Elongin-B is a small, ubiquitin-like protein that partners with Elongin-C in cullin-RING ubiquitin ligases. The binder here is an antibody Fv, made of a VH and a VL domain.

Target sequence: MDVFLMIRRKKLTIFTDAKDTTTVLELKKIIEGILKIPPQDQQLFNKDNTIMEDDRMLQDYGLTSATAKAQSPATVGLAVRESVDTFEHLELTPYSAPPDLPDVMKSQEANGQEQSS

Starting design: VH: EVQLQESGPSLVKPSQTLSLTCSVTGDSIRRRAWSWIRKFPGNKLEYMGYIFSDGIAGYHPSLKSRISITRDTSKNQYYLQLNSVTTEDTATYYCASRSGDVWGAGTTVTVSS VL: DIVLTQSPATLSVTPGDSVSLSCRASQSVDYMLHWYQQKSHESPRLLIKYADMLQSGIPSRFSGSGSGTDFTLSINSVETEDFGMYFCQQSYSSSYTFGGGTKLEIK

The predicted pose of the binder on its target:
Amino acid sequence: MDVFLMIRRKKLTIFTDAKDTTTVLELKKIIEGILKIPPQDQQLFNKDNTIMEDDRMLQDYGLTSATAKAQSPATVGLAVRESVDTFEHLELTPYSAPPDLPDVMKSQEANGQEQSS
Amino acid sequence: EVQLQESGPSLVKPSQTLSLTCSVTGDSIRRRAWSWIRKFPGNKLEYMGYIFSDGIAGYHPSLKSRISITRDTSKNQYYLQLNSVTTEDTATYYCASRSGDVWGAGTTVTVSS
Amino acid sequence: DIVLTQSPATLSVTPGDSVSLSCRASQSVDYMLHWYQQKSHESPRLLIKYADMLQSGIPSRFSGSGSGTDFTLSINSVETEDFGMYFCQQSYSSSYTFGGGTKLEIK
């Protein structure tokens, strides 16, 4: 069954489709084709911020045709390796609700804002 | 950086239960899957089992009747329990990430009367 | 269980030699074959995942190849720090297994 995904890393968003039986490693290879980041330098995160294991299928993480639709893609977080021993921290996605005007100068890691933290 | 450290007894008598603790620092154990592996005298490795980020464990079939892997997320620790040990369970026990990229230093356990 | 047979059991070489270590599976493990190094008094170190995917921080003189039942770890121009045990491990079945190991030692 087809699943539709939104891969998010900081400000970056990539839309892609896969199968519910696609493994996490296979998804990392799709991302490698787009971003040129090899799978061993990727960490993918489920919606609860757990690290997705390479040999598990997307459906094992609740990514199914019912939860990952073309009009409502499911989010998968991406963190990239910074050193042999460390990955970048997964960036928290700001709420999409607009902030109060006096605080709009505060930089948030926000969808649609050009300032990213 | 993620670090793992095994702790527990170095000597266990036959028929008793071997209990080991893996203490994890540098990340939450809820975020990834974790494993227990042991190395026998003679340099033979055995993959004993693992526990996923959702708390579900998987075990090697030869150990399934006497092994348990559990965790306590509030202590950031996960555990090995091996029941009814014999001298054949004498080994160095390692905790590791399931992906294999992070390992503890290992702890040697001798099963002897 | 899927049995992984490593050969040779011991390989004696001089630094600078190039070597190949074999791992043969009792049934196909597709590409789900991984390689570890373990030096004396150290924990295992992951070198290669999924037959040929070199891990970050591992020297490029290491490479892996194969699929199905026959796999090879190659070391071009062995260095003195490379001596130790090498293990293959499969993750194709839910019951992961290791090979018996190859000891790489100085001649």

The site centres on an acidic loop of the target running from Asp48 to Arg56, with Leu25, Pro39, Gln40 and Arg81 among the other residues involved. Every structure and binding outcome below is a computer prediction, and none has been measured.

Residues are numbered sequentially along each chain, with no antibody numbering scheme. Binder residues carry a VH or VL label, and unlabelled ones belong to the target. Each mutant is built on and compared with the best design so far, called the template.

## Mutant 1: VH D101R

VH Asp101, in CDR-H3, has no steady contact with the target. With its charge reversed by D101R, the binder is predicted to bind about as before, and the template stays.

The arginine hydrogen-bonds to the backbone of Val84, but it also lies near the positively charged Arg81. The attraction and repulsion may roughly cancel.

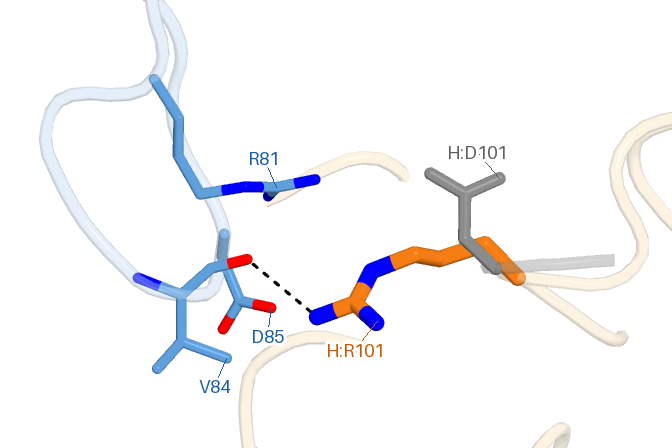
VH D101R near Arg81, Val84 and Asp85, with the old side chain in gray, the new one in orange and target residues in blue. Throughout, dashed lines are the polar contacts of just the one model drawn; the text follows the consensus of the predictions, so the two can differ.

## Mutant 2: VH A33K and VL L54Y

VH Ala33, in CDR-H1, rests against Glu53 and hydrogen-bonds to it through its backbone. VL Leu54, in CDR-L2, makes a backbone hydrogen bond to Gln40. If you make both swaps, predicted binding goes down sharply.

The model can no longer place the binder with confidence. Lysine looks like a natural partner for glutamate, but a spot that fits alanine may have no room for it. The tyrosine could also be responsible.

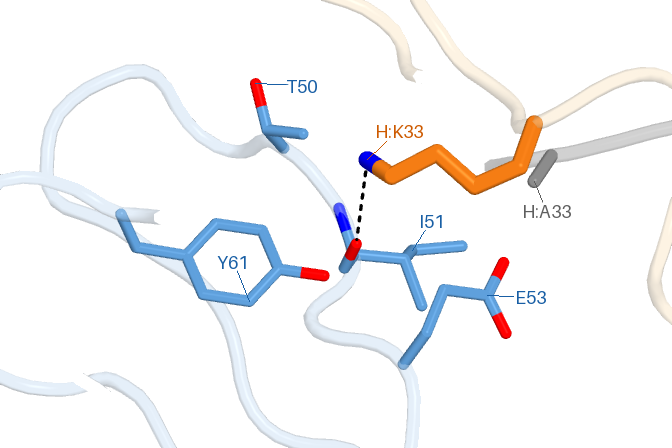
VH A33K with Thr50, Ile51, Glu53 and Tyr61.

## Mutant 3: VH R98K and D101R

VH Arg98, in CDR-H3, forms salt bridges with Glu53 and Asp55, while VH Asp101 has no regular partner. Predicted affinity improves with this pair, and both swaps enter the template.

VH Lys98 bridges only to Asp55, and VH Arg101 again bonds to Val84 near Arg81. VH Phe52 gains contact with Glu53, while VH Ser53 leaves Thr50. Since D101R alone changes little, the gain probably comes from the lysine or the combination. The slimmer lysine may let its neighbours settle around Glu53.

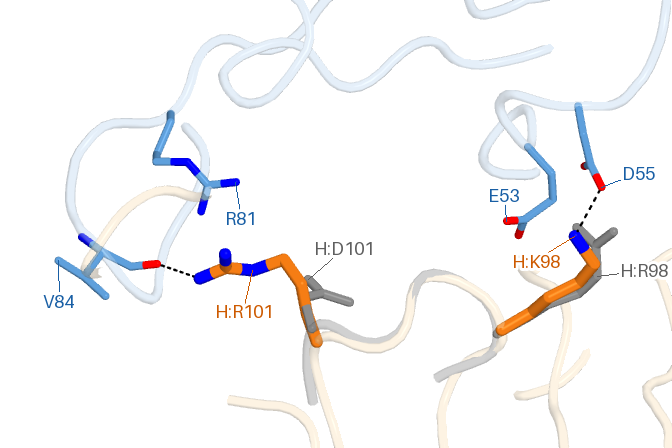
VH R98K and D101R with Glu53, Asp55, Arg81 and Val84.

## Mutant 4: VL Y50I and L54F

Both swaps fall in CDR-L2, where VL Tyr50 lies against Leu25 and Asp54, and VL Leu54 bonds to Gln40. Together they make modelled binding weaker.

VL Ile50 keeps Leu25 but loses Asp54, and VL Phe54 only grazes Gln40. VL Met32 picks up Leu25, but the VH Arg101 bond to Val84 and the VL Ser56 packing against Arg81 disappear. Either swap could be loosening this side of the interface.

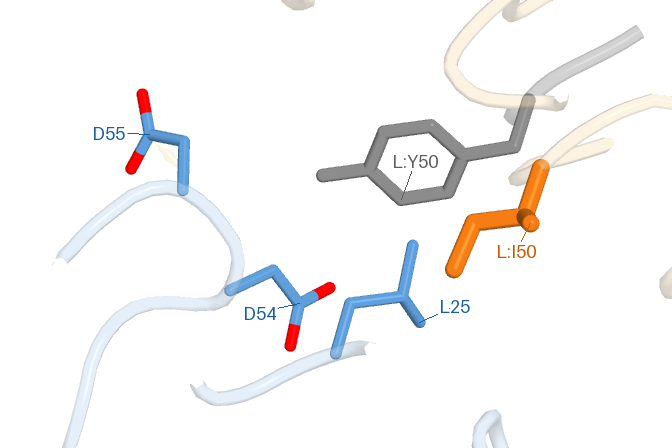
VL Y50I with Leu25, Asp54 and Asp55.

## Mutant 5: VL K49R

VL Lys49 is a framework residue just before CDR-L2, with no lasting target contact. Carrying K49R, the binder is expected to bind less readily.

The arginine does form a salt bridge with Asp54, so the contacts don't explain the decline. An added ion pair is no guarantee, since both charges must give up some water to form it.

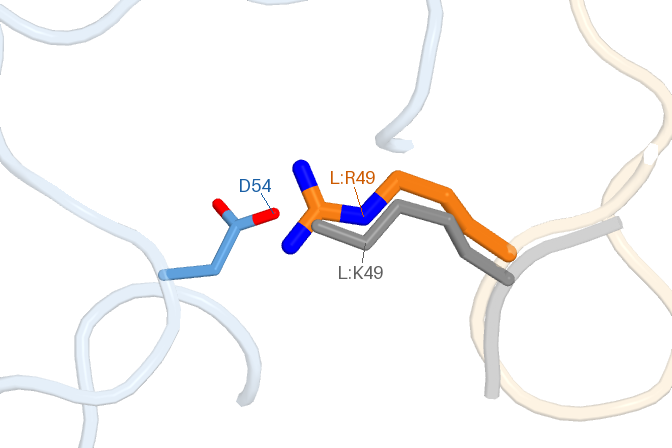
VL K49R with Asp54.

## Mutant 6: VL Y50H

VL Tyr50 spans the hydrophobic Leu25 and the acidic Asp54. If you put histidine there, predicted binding goes up, and Y50H joins the template.

VL His50 keeps both partners. VH Ser53 returns to Thr50 and VL Met53 reaches Leu25, although hydrogen bonds are lost from VH Arg31 to Asn49 and from VL Ser56 to Asp41 and Arg81. A compact polar ring may suit this half-greasy, half-charged spot better than either the larger tyrosine or the nonpolar isoleucine.

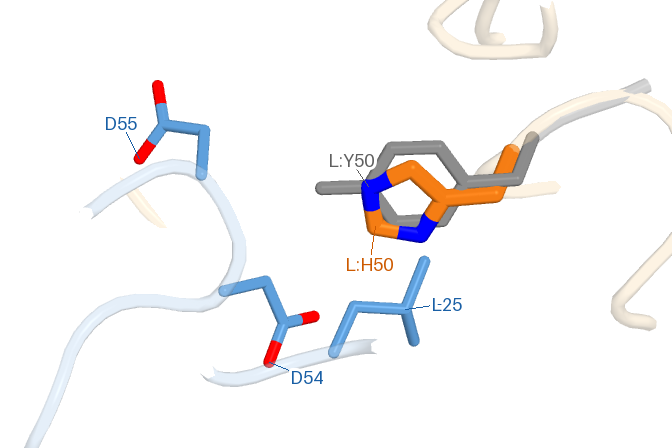
VL Y50H with Leu25, Asp54 and Asp55.

## Mutant 7: VH A33M and S53D

VH Ala33 sits against Glu53, and VH Ser53, in CDR-H2, touches Thr50. With both replaced, computed affinity falls far below the template's.

No reliable pose emerges. As in mutant 2, a long side chain at VH 33 accompanies the collapse, which suggests crowding, though the new aspartate may contribute.

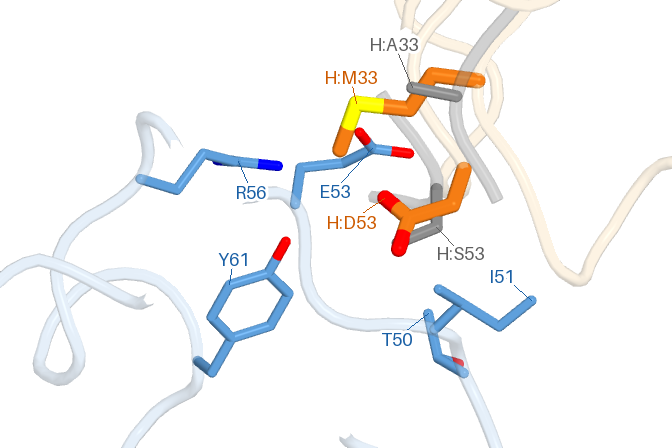
VH A33M and S53D with Thr50, Ile51, Glu53 and Arg56.

## Mutant 8: VH R32D and F52Y

VH Arg32, in CDR-H1, leans on Ile51, and VH Phe52, in CDR-H2, covers Glu53 and Arg56. These swaps make predicted binding much weaker.

Both new residues keep those contacts, but VH Asp32 puts a negative charge close to Glu53. Repulsion from the acidic loop is a plausible cause, though the tyrosine's extra hydroxyl can't be cleared.

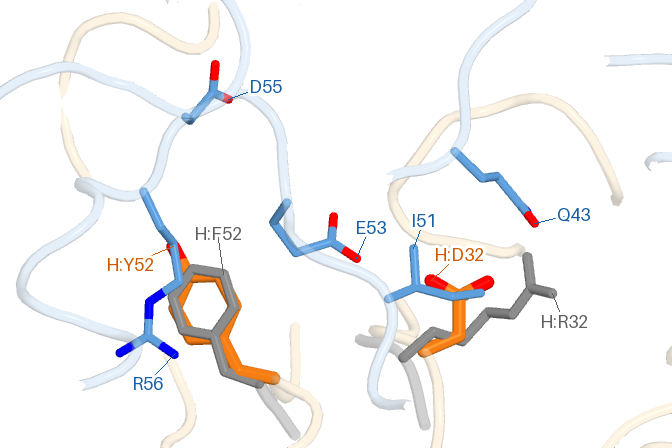
VH R32D and F52Y with Ile51, Glu53, Asp55 and Arg56.

## Mutant 9: VH D54V and R101M

In the template, VH Asp54 of CDR-H2 forms a salt bridge with Arg56, and VH Arg101 bonds to Val84 near Arg81. With both charges removed, the binder is predicted to bind far less readily.

The model finds no convincing placement. Valine cannot pair with Arg56, which may be the main cost, but methionine also lacks arginine's hydrogen-bond donors.

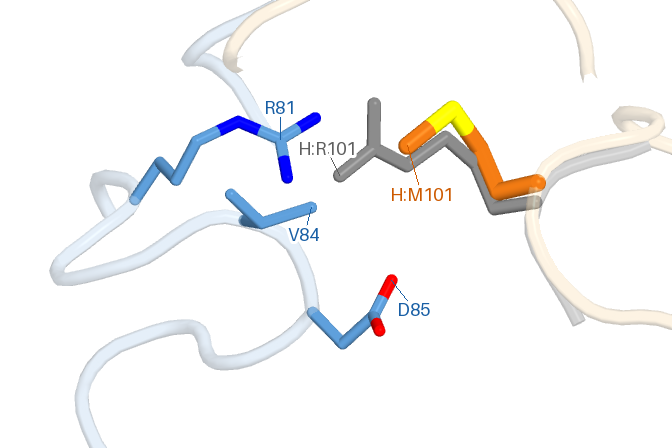
VH R101M with Arg81, Val84 and Asp85.

## Mutant 10: VH D54S and VL L54F

VH Asp54 pairs with Arg56, while VL Leu54 holds Gln40 through its backbone. If you make these swaps, modelled binding drops steeply.

The pose again becomes uncertain. L54F still allows a defined complex in mutant 4, so suspicion falls on VH 54, where a polar but uncharged serine seems unable to stand in for aspartate.

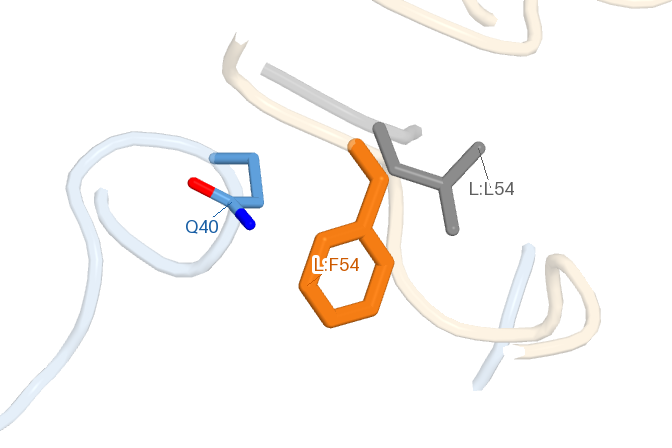
VL L54F with Gln40.

## Mutant 11: VH A57L and VL M53I

VH Ala57, in CDR-H2, makes no steady contact, and VL Met53, in CDR-L2, touches Leu25, Pro39 and Gln40. Predicted affinity improves over the template, and both swaps are carried forward.

VH Leu57 stays clear of the target, and VL Ile53 keeps Pro39 and Gln40 while releasing Leu25. In CDR-H1, VH Arg30 and VH Arg31 gain hydrogen bonds to the backbones of Asp48 and Asn49. The stiffer isoleucine or the added leucine may adjust how the Fv sits, but their effects can't be separated.

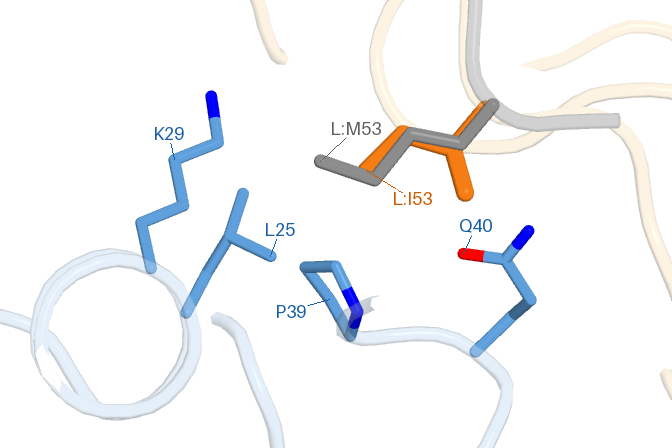
VL M53I with Leu25, Lys29, Pro39 and Gln40.

## Mutant 12: VH R32Y and VL Y31L

VH Arg32 rests on Ile51, and VL Tyr31, in CDR-L1, on Leu25. The two swaps make computed binding weaker.

VH Tyr32 still meets Ile51, but VL Leu31 has no stable contact. VL Ser56 regains its bond to Arg81, and VH Glu1 comes near the similarly charged Asp85. Losing the Leu25 contact may hurt, as may losing a positive charge beside the acidic loop.

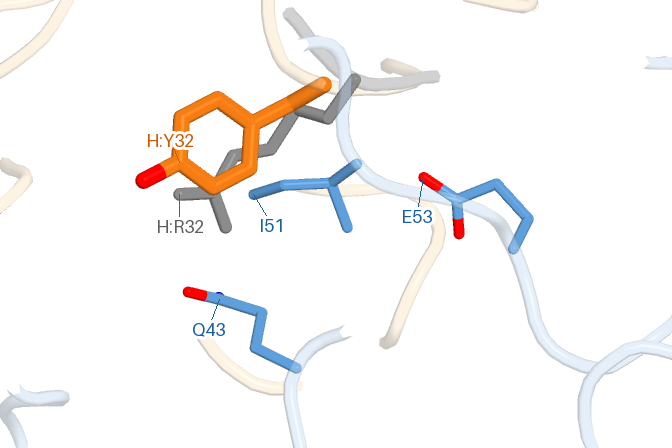
VH R32Y with Gln43, Ile51 and Glu53.

## Mutant 13: VH R32L and I56Q

VH Arg32 contacts Ile51, and VH Ile56, in CDR-H2, just brushes Arg56. With these swaps, the binder is expected to bind much less readily.

The contacts alone don't account for this: VH Leu32 keeps Ile51, VH Gln56 hydrogen-bonds to Arg56, and VL Ser56 bonds to Arg81. Aspartate, tyrosine and leucine at VH 32 all preserve the packing, so arginine's charge may be what matters, although each comes with a second swap.

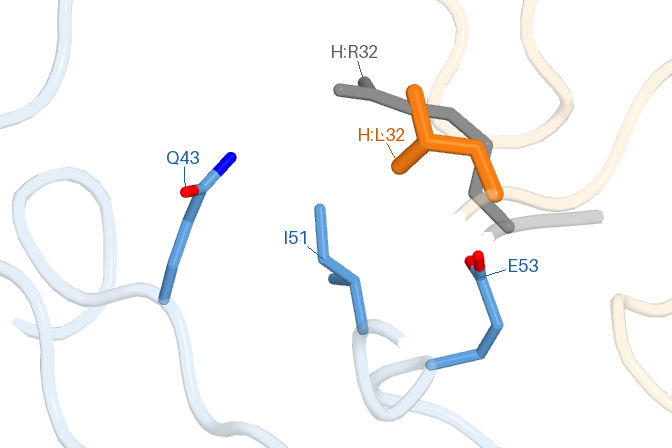
VH R32L with Gln43, Ile51 and Glu53.

## Mutant 14: VH D54I and I56V

VH Asp54 makes its salt bridge to Arg56, which VH Ile56 only skims. If you change both, predicted binding goes down a long way.

There is no trustworthy pose. Trimming isoleucine to valine is a mild change, so the missing aspartate, shared with mutants 9 and 10, is the likelier cause.

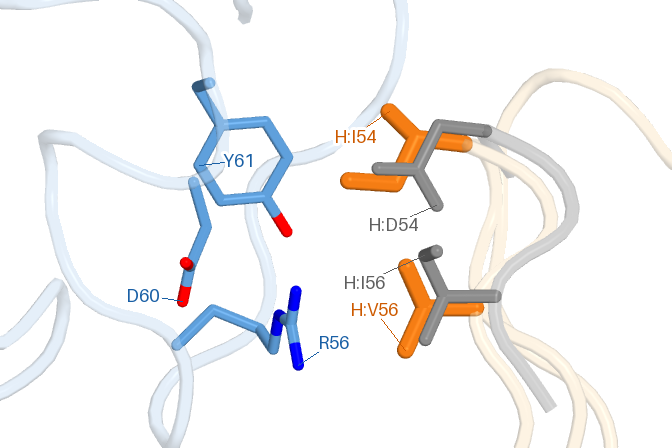
VH D54I and I56V with Arg56, Asp60 and Tyr61.

## Mutant 15: VH D27N and S53D

VH Asp27, in CDR-H1, has a glancing contact with Ile51, and VH Ser53 sits against Thr50. Modelled affinity diminishes with this pair, and the template stays.

VH Asn27 remains marginal. VH Asp53 keeps Thr50 and adds a salt bridge to Arg56, but VH Arg30 loses its bond to Asp48. A second acid beside VH Asp54 may add little while disturbing nearby loops. The pose survives S53D here, which points further toward A33M in mutant 7.

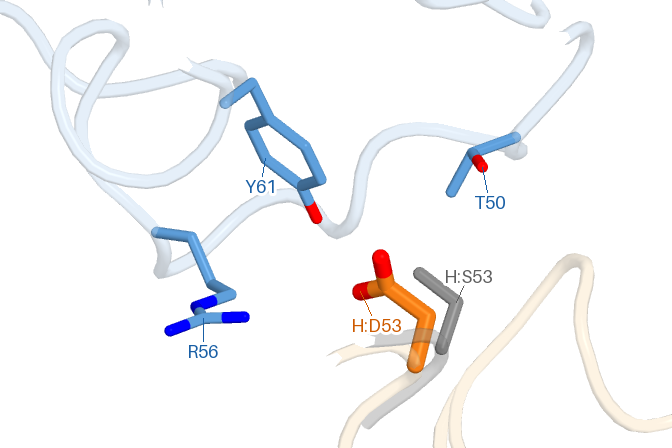
VH S53D with Thr50, Arg56 and Tyr61.

## The resulting design

The best design is mutant 11, which carries VH A57L, R98K and D101R with VL Y50H and M53I. It is predicted to bind far better than the starting design, with a confidently modelled interface.

Final design: VH: EVQLQESGPSLVKPSQTLSLTCSVTGDSIRRRAWSWIRKFPGNKLEYMGYIFSDGILGYHPSLKSRISITRDTSKNQYYLQLNSVTTEDTATYYCASKSGRVWGAGTTVTVSS VL: DIVLTQSPATLSVTPGDSVSLSCRASQSVDYMLHWYQQKSHESPRLLIKHADILQSGIPSRFSGSGSGTDFTLSINSVETEDFGMYFCQQSYSSSYTFGGGTKLEIK

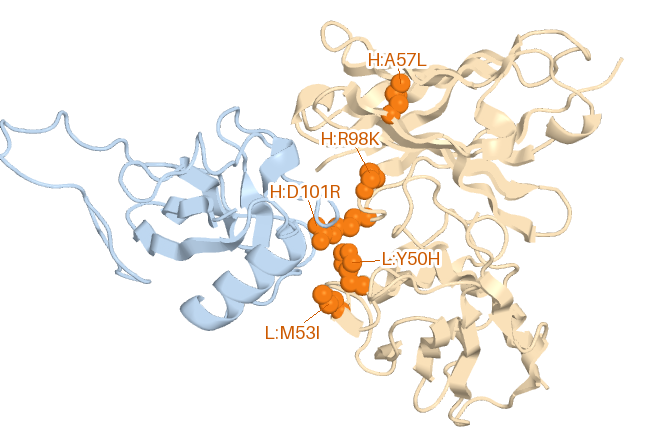
The whole final complex, with the target in pale blue, the binder in pale orange and side chains that differ from the start as orange spheres.

## What Elongin-B wants from a binder

The predictions favor a positive CDR-H1 along the acidic loop. VH Arg30 and VH Arg31 bond to the backbone at Asp48, Asn49 and Ile51, VH Arg32 packs against Ile51, and a small VH Ala33 fits against Glu53. They also favor an aspartate at VH 54 for Arg56, with VH Phe52 and VH Ser53 alongside. Asp55 is met by a lysine at VH 98, chosen together with VH Arg101, and by a hydrogen bond from VL Tyr96.

On the VL side, the favored arrangement has histidine at VL 50 across Leu25 and Asp54, VL Tyr31 on Leu25, a hydrophobic VL Ile53 against Pro39 and Gln40, and VL Leu54 keeping its backbone bond to Gln40.

The models argue against long side chains at VH 33, aromatic rings at VL 54, and replacing VH Arg32 or VH Asp54, though all of this evidence comes from double swaps. They also caution against chasing extra salt bridges, since the new ones from VL 49 and VH 53 both come with weaker predicted binding.